# A minibinder against a dinitrogenase iron-molybdenum cofactor biosynthesis domain

The starting design is a 71-residue minibinder aimed at a dinitrogenase iron-molybdenum cofactor biosynthesis domain-containing protein from Methylotuvimicrobium alcaliphilum.

Target sequence: MTMKIAVASQNRKEVTGHTGRCRKFWIYRVEHESVTGKEILELTKEQSFHETSRLEPTPLDDINVLICGGIGDGLARRLAEKNIKVLVTKMIEPDLAIEAFLKGTLKTEPIEHHEHKH

Starting binder: GGNGSVSLAEKRRKIRRLLREAKRRLDQAKTDKEKKKYKDAYEELLRYEKNPDAIEDEDHNDLTVEDFFND

Backbone model:
């Protein structure tokens, strides 16, 4: 069974901390806990999460996990509705984040909700 | 020749304006949640300053500091 893990990476070198406008994602294919492929996915402007609603398909709809440096509460909920697990990390390098994830050592940050209106 | 592309210098100048706005908001923030939001945006914009070609030409004119918030 193949798992696909996306890492938001607008500059292709570092994990990106603002996922909604991010257009470049490293896609890692994982089989039996090993990376078997890595490729860049580039969204058009119209395909970004910022420019699409939760009802519109995106090229990222078939991933299992998204790793990023930051994500808004609304987008995190949208991805959860599509059964995509979102992990927020302070790690900078995509390959190292994937390695840590596969080893079970990736430190993650909570996705905080800004629900209080005062 | 066209006049539709955005130079690296123009992208850098835009990022610097956004950095000043993010810092201004951080300095004036009243709550811990606002401070974290603006600090995170400021730090992300510093990464863009080091690599301004990560800004797509078509996005340049529309970018605001709010595009770097995760609220």
């Amino acid at each position: 069974m193949t798992m696909k893990i996306a890492v938001a990476s607008q500059n292709r070198k570092e994990v990106t901390g603002h996922t909604g406008r991010c257009r470049k994602f490293w896609i890692y294919r994982v089989e039996h806990e090993s990376v078997t492929g890595k490729e860049i996915l580039e969204l058009t402007k119209e395909q970004s999460f910022h420019e699409t609603s939760r009802l519109e398909p995106t090229p990222l709809d078939d991933i299992n996990v998204l790793i990023c440096g930051g994500i808004g509460d609304g987008l995190a909920r949208r991805l959860a509705e599509k059964n995509i697990k979102v992990l927020v990390t302070k790690m900078i390098e995509p390959d190292l984040a994937i390695e840590a994830f596969l080893k079970g050592t990736l430190k993650t940050e909570p996705i905080e909700h800004h629900e209080h209106k005062h | 020749g066209g006049n539709g592309s955005v130079s690296l210098a123009e992208k850098r100048r835009k990022i610097r304006r956004l950095l000043r706005e993010a810092k201004r908001r951080l300095d004036q923030a009243k709550t811990d949640k606002e401070k974290k939001k603006y600090k995170d945006a400021y730090e992300e914009l510093l990464r863009y300053e080091k690599n301004p070609d990560a800004i797509e030409d078509e996005d340049h004119n529309d970018l605001t500091v709010e595009d770097f918030f995760n609220d």

All structures and binding outcomes here are predictions from modelled interfaces, not measurements.

From the binder's second helix, Glu44 and Tyr48 hydrogen-bond to target His18, and Glu44 also bonds to the backbone of target Gly17. In the following loop, binder Ala54 lies against target Asn11 and bonds to Gln10 through its backbone.

An acidic stretch of the binder then meets a basic patch on the target: Glu56 pairs with Lys24, Glu58 with Arg23, Asp59 with Arg23 and Lys45, and Asp62 with Lys45. In the binder's tail, Asp67 pairs with target Arg21, Phe68 rests on target His18, and Asn70 bonds to the target's Gly17 backbone while lying against its Gly70 and Ile71.

Each mutant is made from the running best and compared with it.

## Glu58→Arg

Binder Glu58, in the third helix, forms a salt bridge with target Arg23. With arginine here, predicted affinity is far lower, and the complex cannot be modelled reliably. The likely cause is that an attraction becomes a repulsion. The starting design stays the running best.

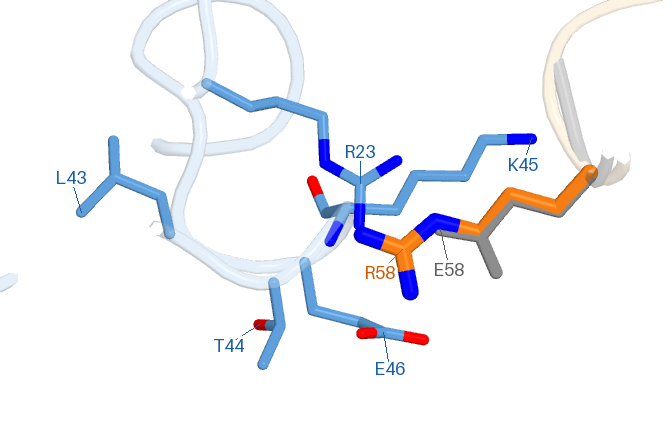
Glu58→Arg overlaid on the earlier pose near target Arg23 and Lys45, with the old side chain gray, the new one orange and target residues blue. Dashes in these pictures mark polar contacts in a single prediction; the text counts only contacts that most of the models share.

## Asp59→Glu

Next door, binder Asp59 pairs with target Arg23 and Lys45. Lengthening it to glutamate leaves predicted affinity about the same. Glu59 gives up those salt bridges but touches and hydrogen-bonds to target Gln10, while binder Arg47 gains contact with target Ile92. Gains and losses may cancel, and the mutation is not kept.

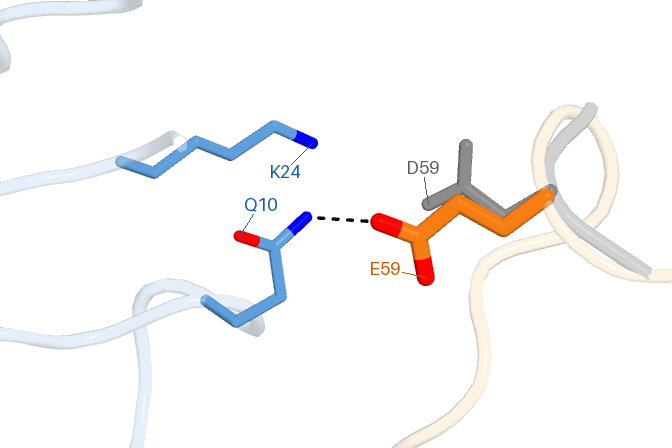
Asp59→Glu near target Gln10 and Lys24, with the old binder overlaid on the new pose.

## Asp71→Leu

The binder's last residue, Asp71, only grazes target Gly72. Leucine is predicted to weaken binding, and no dependable pose emerges. So light a contact explains little, though an exposed chain end may suit a charged side chain better than a greasy one.

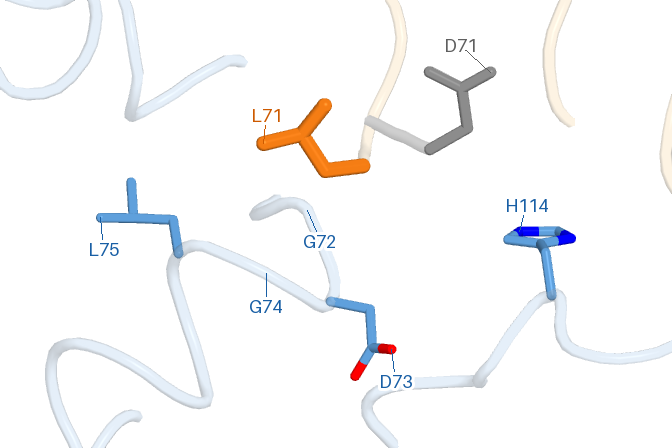
Asp71→Leu overlaid on the earlier pose near target Gly72, Asp73 and His114.

## Asp67→His

In the tail loop, binder Asp67 lies against target Arg21 and forms a salt bridge with it. The predicted effect of histidine is positive, and this mutant becomes the running best. His67 keeps the contact without the salt bridge. A flat ring can sit well against arginine, but the contacts alone do not explain the gain.

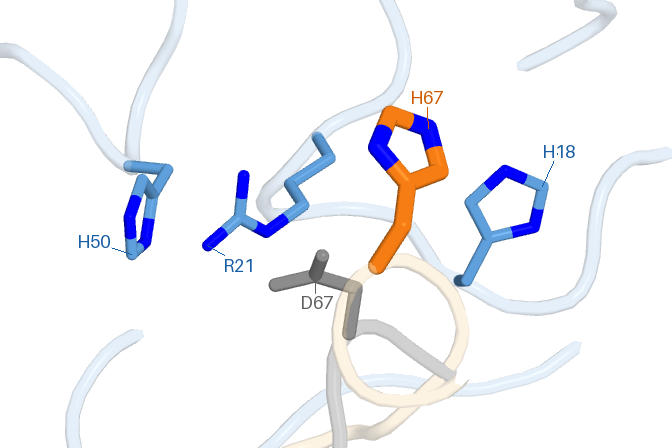
Asp67→His with target His18, Arg21 and His50.

## Arg47→Gln

Binder Arg47, in the second helix, brushes target Glu14, Val15 and Gly17. Glutamine is predicted to weaken binding greatly, so arginine stays. Gln47 hydrogen-bonds to Glu14, but the binder shifts on the target. Arginine's reach or its positive charge near Glu14 may help hold the original placement.

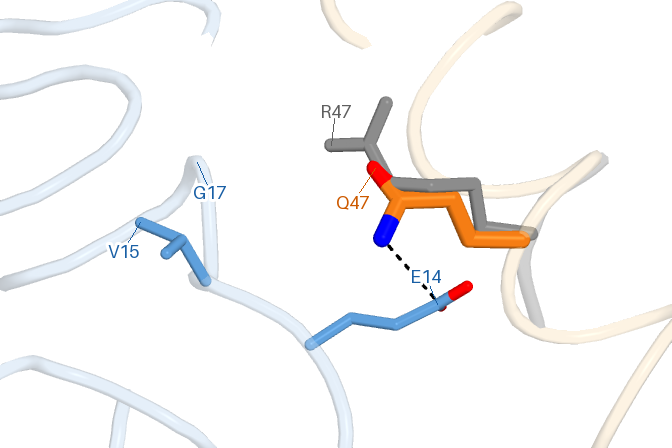
Arg47→Gln with target Glu14, Val15 and Gly17.

## Glu58→Arg with His67

Binder Glu58 still pairs with target Arg23 in the design carrying His67. The predicted effect of arginine is strongly negative, and the model finds no convincing placement. His67 evidently cannot offset the reversed charge.

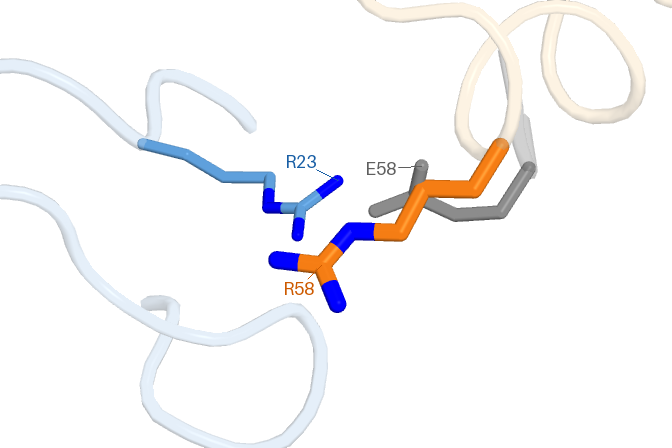
Glu58→Arg overlaid on the earlier pose beside target Arg23.

## His67→Thr

Binder His67 rests against target Arg21. Threonine gives much lower predicted affinity and an uncertain pose, so histidine stays. Threonine branches right next to the backbone, unlike histidine or aspartate, and may restrict the shape this loop needs.

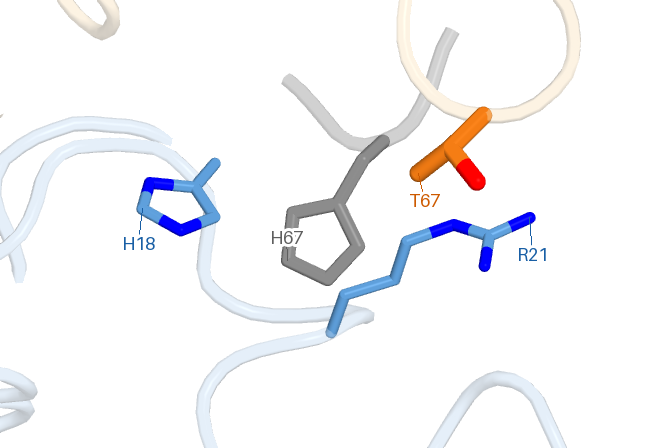
His67→Thr overlaid on the earlier pose near target His18 and Arg21.

## Glu66→Gln

Binder Glu66, also in the tail, has only marginal contact with target Arg21. Swapping it for glutamine is predicted to weaken binding sharply, leaving no trustworthy pose. The two side chains are nearly the same shape, which points to charge: an acid may be drawn toward a basic surface even without a salt bridge.

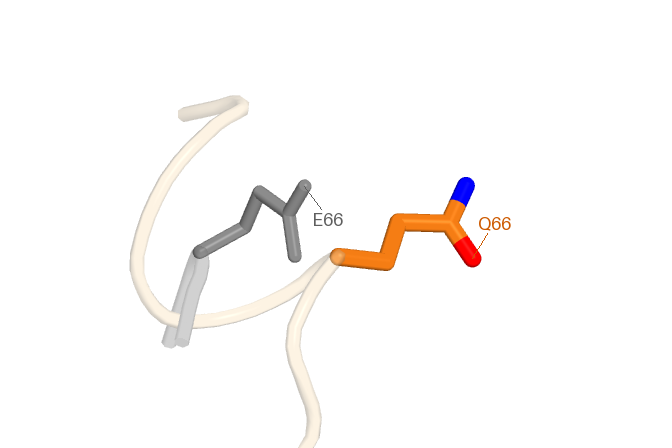
Glu66→Gln overlaid on the earlier pose, with no target residue near enough to draw.

## Asp71→Met

Binder Asp71 still just skims target Gly72. With methionine, predicted affinity is far lower and the binder's placement is unresolved. Like leucine, methionine trades an acid for a hydrophobic group, though the contacts do not show why that costs so much.

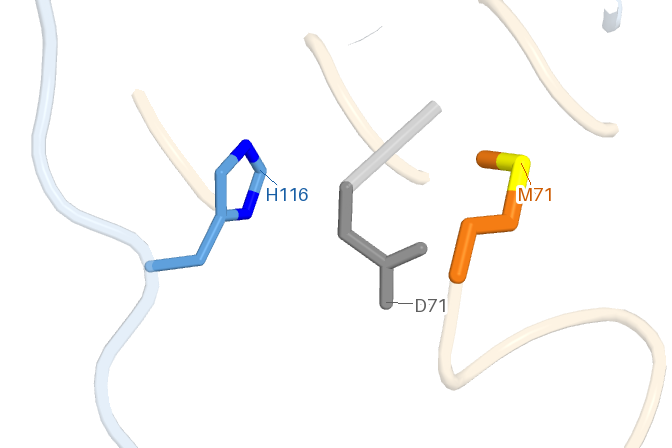
Asp71→Met overlaid on the earlier pose near target His116.

## Tyr48→Asn

Binder Tyr48 lies against target Gln10 and His18 and hydrogen-bonds to the histidine. Asparagine has a large negative predicted effect, with no reliable complex. It can form hydrogen bonds too, but probably lacks the reach and broad surface of the tyrosine ring.

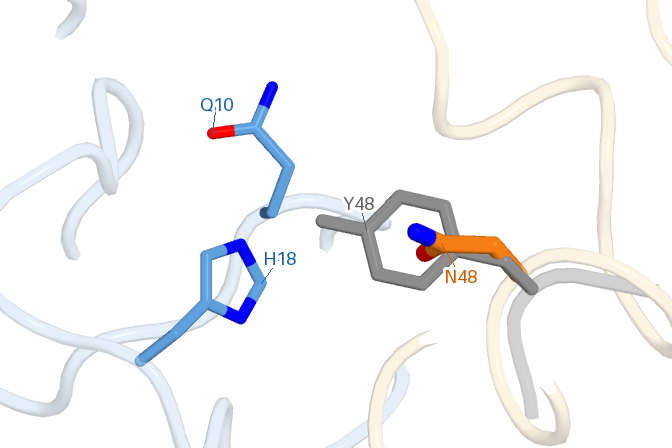
Tyr48→Asn overlaid on the earlier pose with target Gln10 and His18.

## Arg47→Glu

Binder Arg47 lightly touches target Glu14, Val15 and Gly17. Glutamate is predicted to weaken binding severely, and the pose is uncertain. Repulsion from Glu14 may contribute, but neutral glutamine also fares badly, so losing arginine is the more likely shared cause. The Asp67→His design remains the running best.

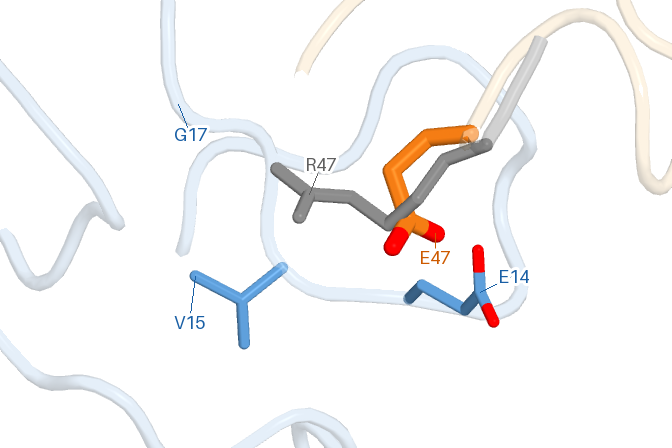
Arg47→Glu overlaid on the earlier pose with target Glu14, Val15 and Gly17.

## Lys33→Arg

Earlier in the second helix, binder Lys33 hardly reaches target His114. Arginine is predicted to strengthen binding and joins His67 in the running best. Arg33 lies against His114 and hydrogen-bonds to it, and binder Glu56 gains a hydrogen bond to target Gln10. Arginine keeps the charge, and its longer reach and flat tip probably make the firmer contact possible.

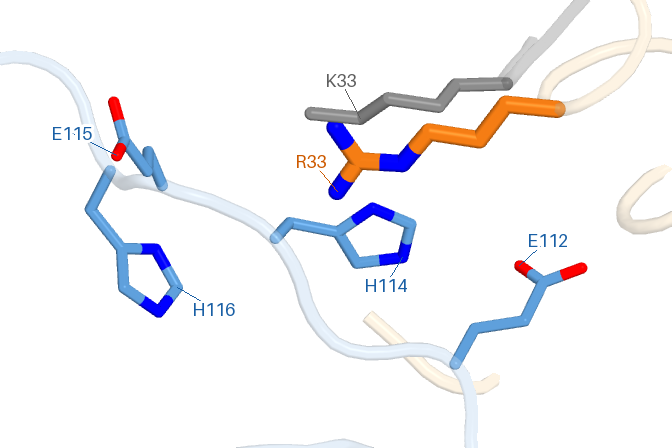
Lys33→Arg with target Glu112, His114, Glu115 and His116.

## Glu58→Arg with Arg33 and His67

The salt bridge from binder Glu58 to target Arg23 persists in the new running best. Arginine here makes predicted affinity much lower, with no credible pose. The added contact at target His114 does not appear to relieve the need for this charge pair.

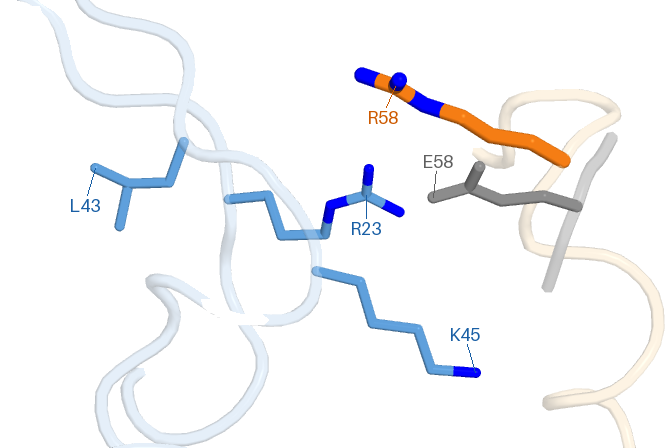
Glu58→Arg overlaid on the earlier pose near target Arg23, Leu43 and Lys45.

## Glu56→Pro

From its loop, binder Glu56 hydrogen-bonds to target Gln10, leans on Arg23 and pairs with Lys24. The predicted effect of proline is strongly negative, and no clear binding arrangement emerges. Proline removes the carboxylate and constrains the backbone, and either change could be responsible. Glu56 stays.

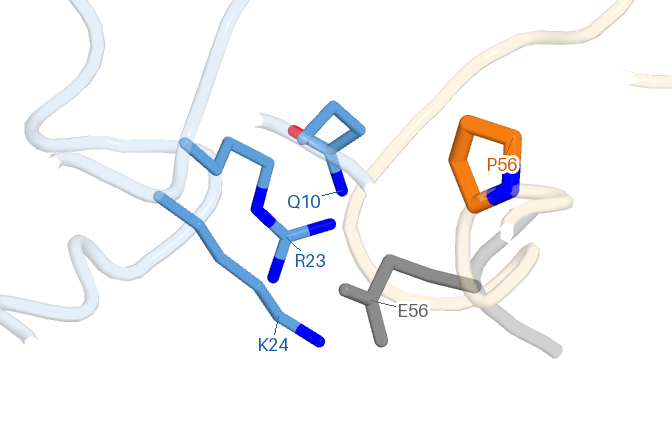
Glu56→Pro overlaid on the earlier pose with target Gln10, Arg23 and Lys24.

## Asn51→Tyr

Just past the second helix, binder Asn51 touches target Asn11. Predicted affinity is higher with tyrosine, which is carried forward alongside Arg33 and His67. Tyr51 spreads across target Asn11, Lys13 and Glu14, and binder Lys50 gains a salt bridge to Glu14. The ring probably covers more of this loop, while its hydroxyl suits the polar surroundings.

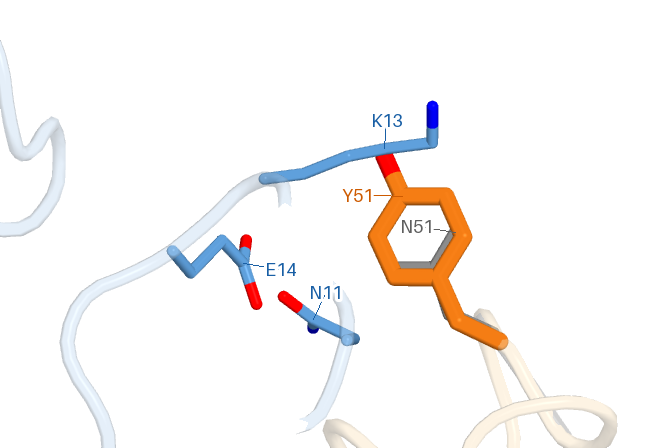
Asn51→Tyr with target Asn11, Lys13 and Glu14.

## Ser5→Lys

Binder Ser5, near the start of the chain, makes no lasting contact with the target. Lysine leaves predicted affinity essentially unchanged and is not kept. It finds no steady partner either, as fits a position outside the interface.

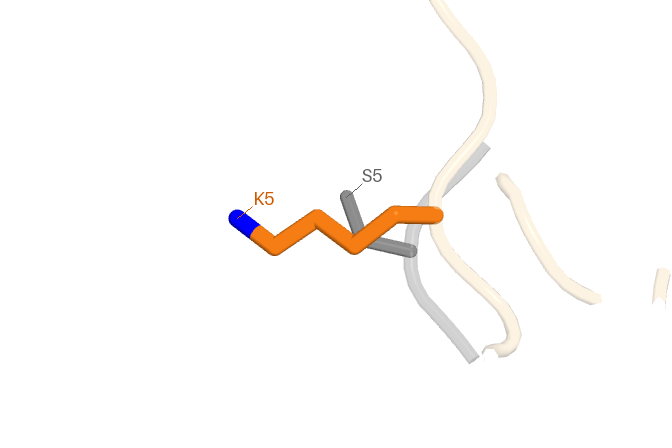
Ser5→Lys, with no target residue near enough to draw.

## Glu58→Arg with Arg33, Tyr51 and His67

Binder Glu58 remains paired with target Arg23. Arginine is predicted to weaken binding greatly, so the running best stands. This time the model yields a pose, with Arg58 close to the like-charged Arg23.

The disturbance spreads. Binder Glu56 loses its contacts with target Gln10 and Arg23 and nears the like-charged target Glu42, while binder Asp59 loses target Lys45. A new salt bridge from binder Lys36 to target Glu112 and a backbone hydrogen bond from binder His67 to target His18 apparently fail to compensate.

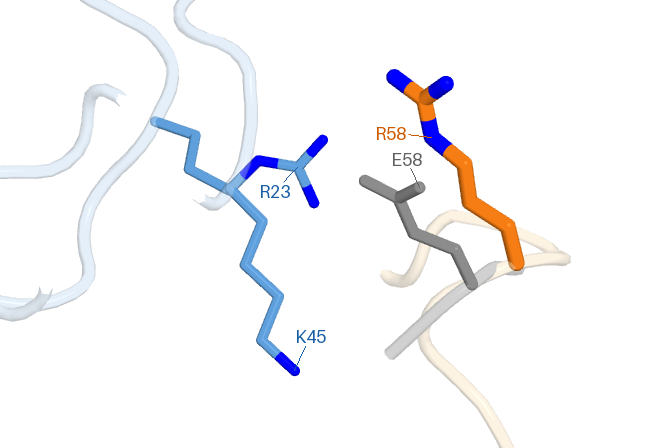
Glu58→Arg with target Arg23 and Lys45.

## His67→Ser

Binder His67 sits against target Arg21. With serine, the predicted effect is neutral, and histidine is retained. Ser67 makes a backbone hydrogen bond to Arg21, so a ring is not required in this design. Serine's contrast with threonine fits the idea that branching is the problem, although the two are tested in different backgrounds.

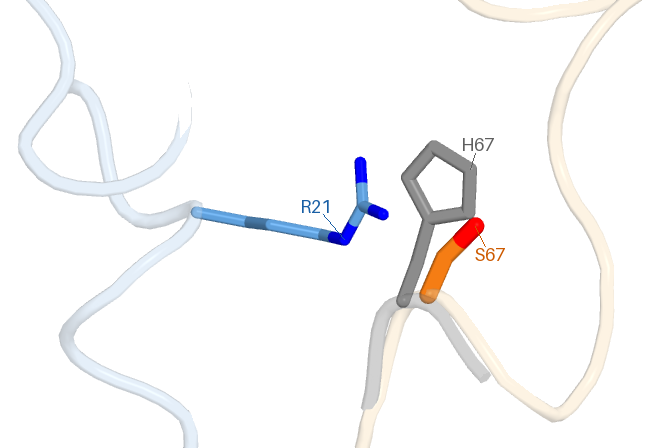
His67→Ser with target Arg21.

## The resulting design

The best design overall carries Lys33→Arg, Asn51→Tyr and Asp67→His. Its predicted affinity is far higher than that of the start, and its interface is modelled with confidence.

Final binder: GGNGSVSLAEKRRKIRRLLREAKRRLDQAKTDREKKKYKDAYEELLRYEKYPDAIEDEDHNDLTVEHFFND

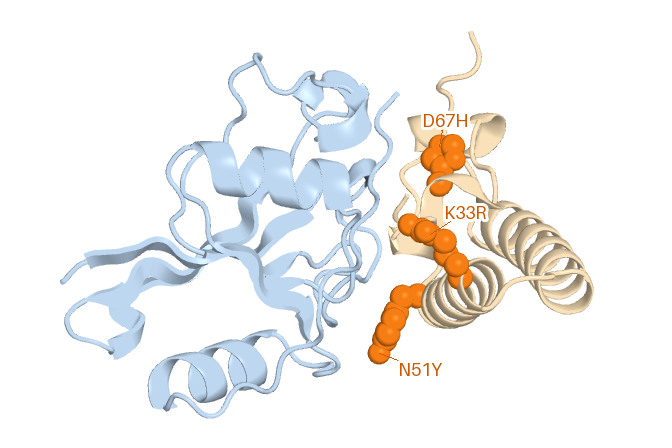
The whole final complex, with the target pale blue, the binder pale orange and side chains that differ from the start as orange spheres.

## What this target wants from a binder

The predictions favor acids facing the target's Arg23, Lys24 and Lys45. Keep binder Glu56 and Glu58 and an acid at 59, where either length serves. Avoid proline at 56 and especially arginine at 58, which is predicted to weaken binding in every background tried.

Around target His18, the models favor the long aromatic Tyr48 on the binder. Binder Glu44, Ala54, Phe68 and Asn70 also hold their contacts from start to finish, though none is tested by mutation.

Along the target loop from Asn11 to Val15, the predictions favor tyrosine at binder position 51 and arginine at 47, which in the final model bonds to the Val15 backbone. Binder Lys50 supplies a partner for target Glu14. Opposite target His114, arginine is preferred to lysine at binder position 33.

Facing target Arg21, the models favor histidine or serine at binder position 67 and disfavor threonine. Avoid neutralizing binder Glu66 or making Asp71 hydrophobic: like Arg47, these residues make only faint contact when mutated, yet replacing them lowers predicted affinity.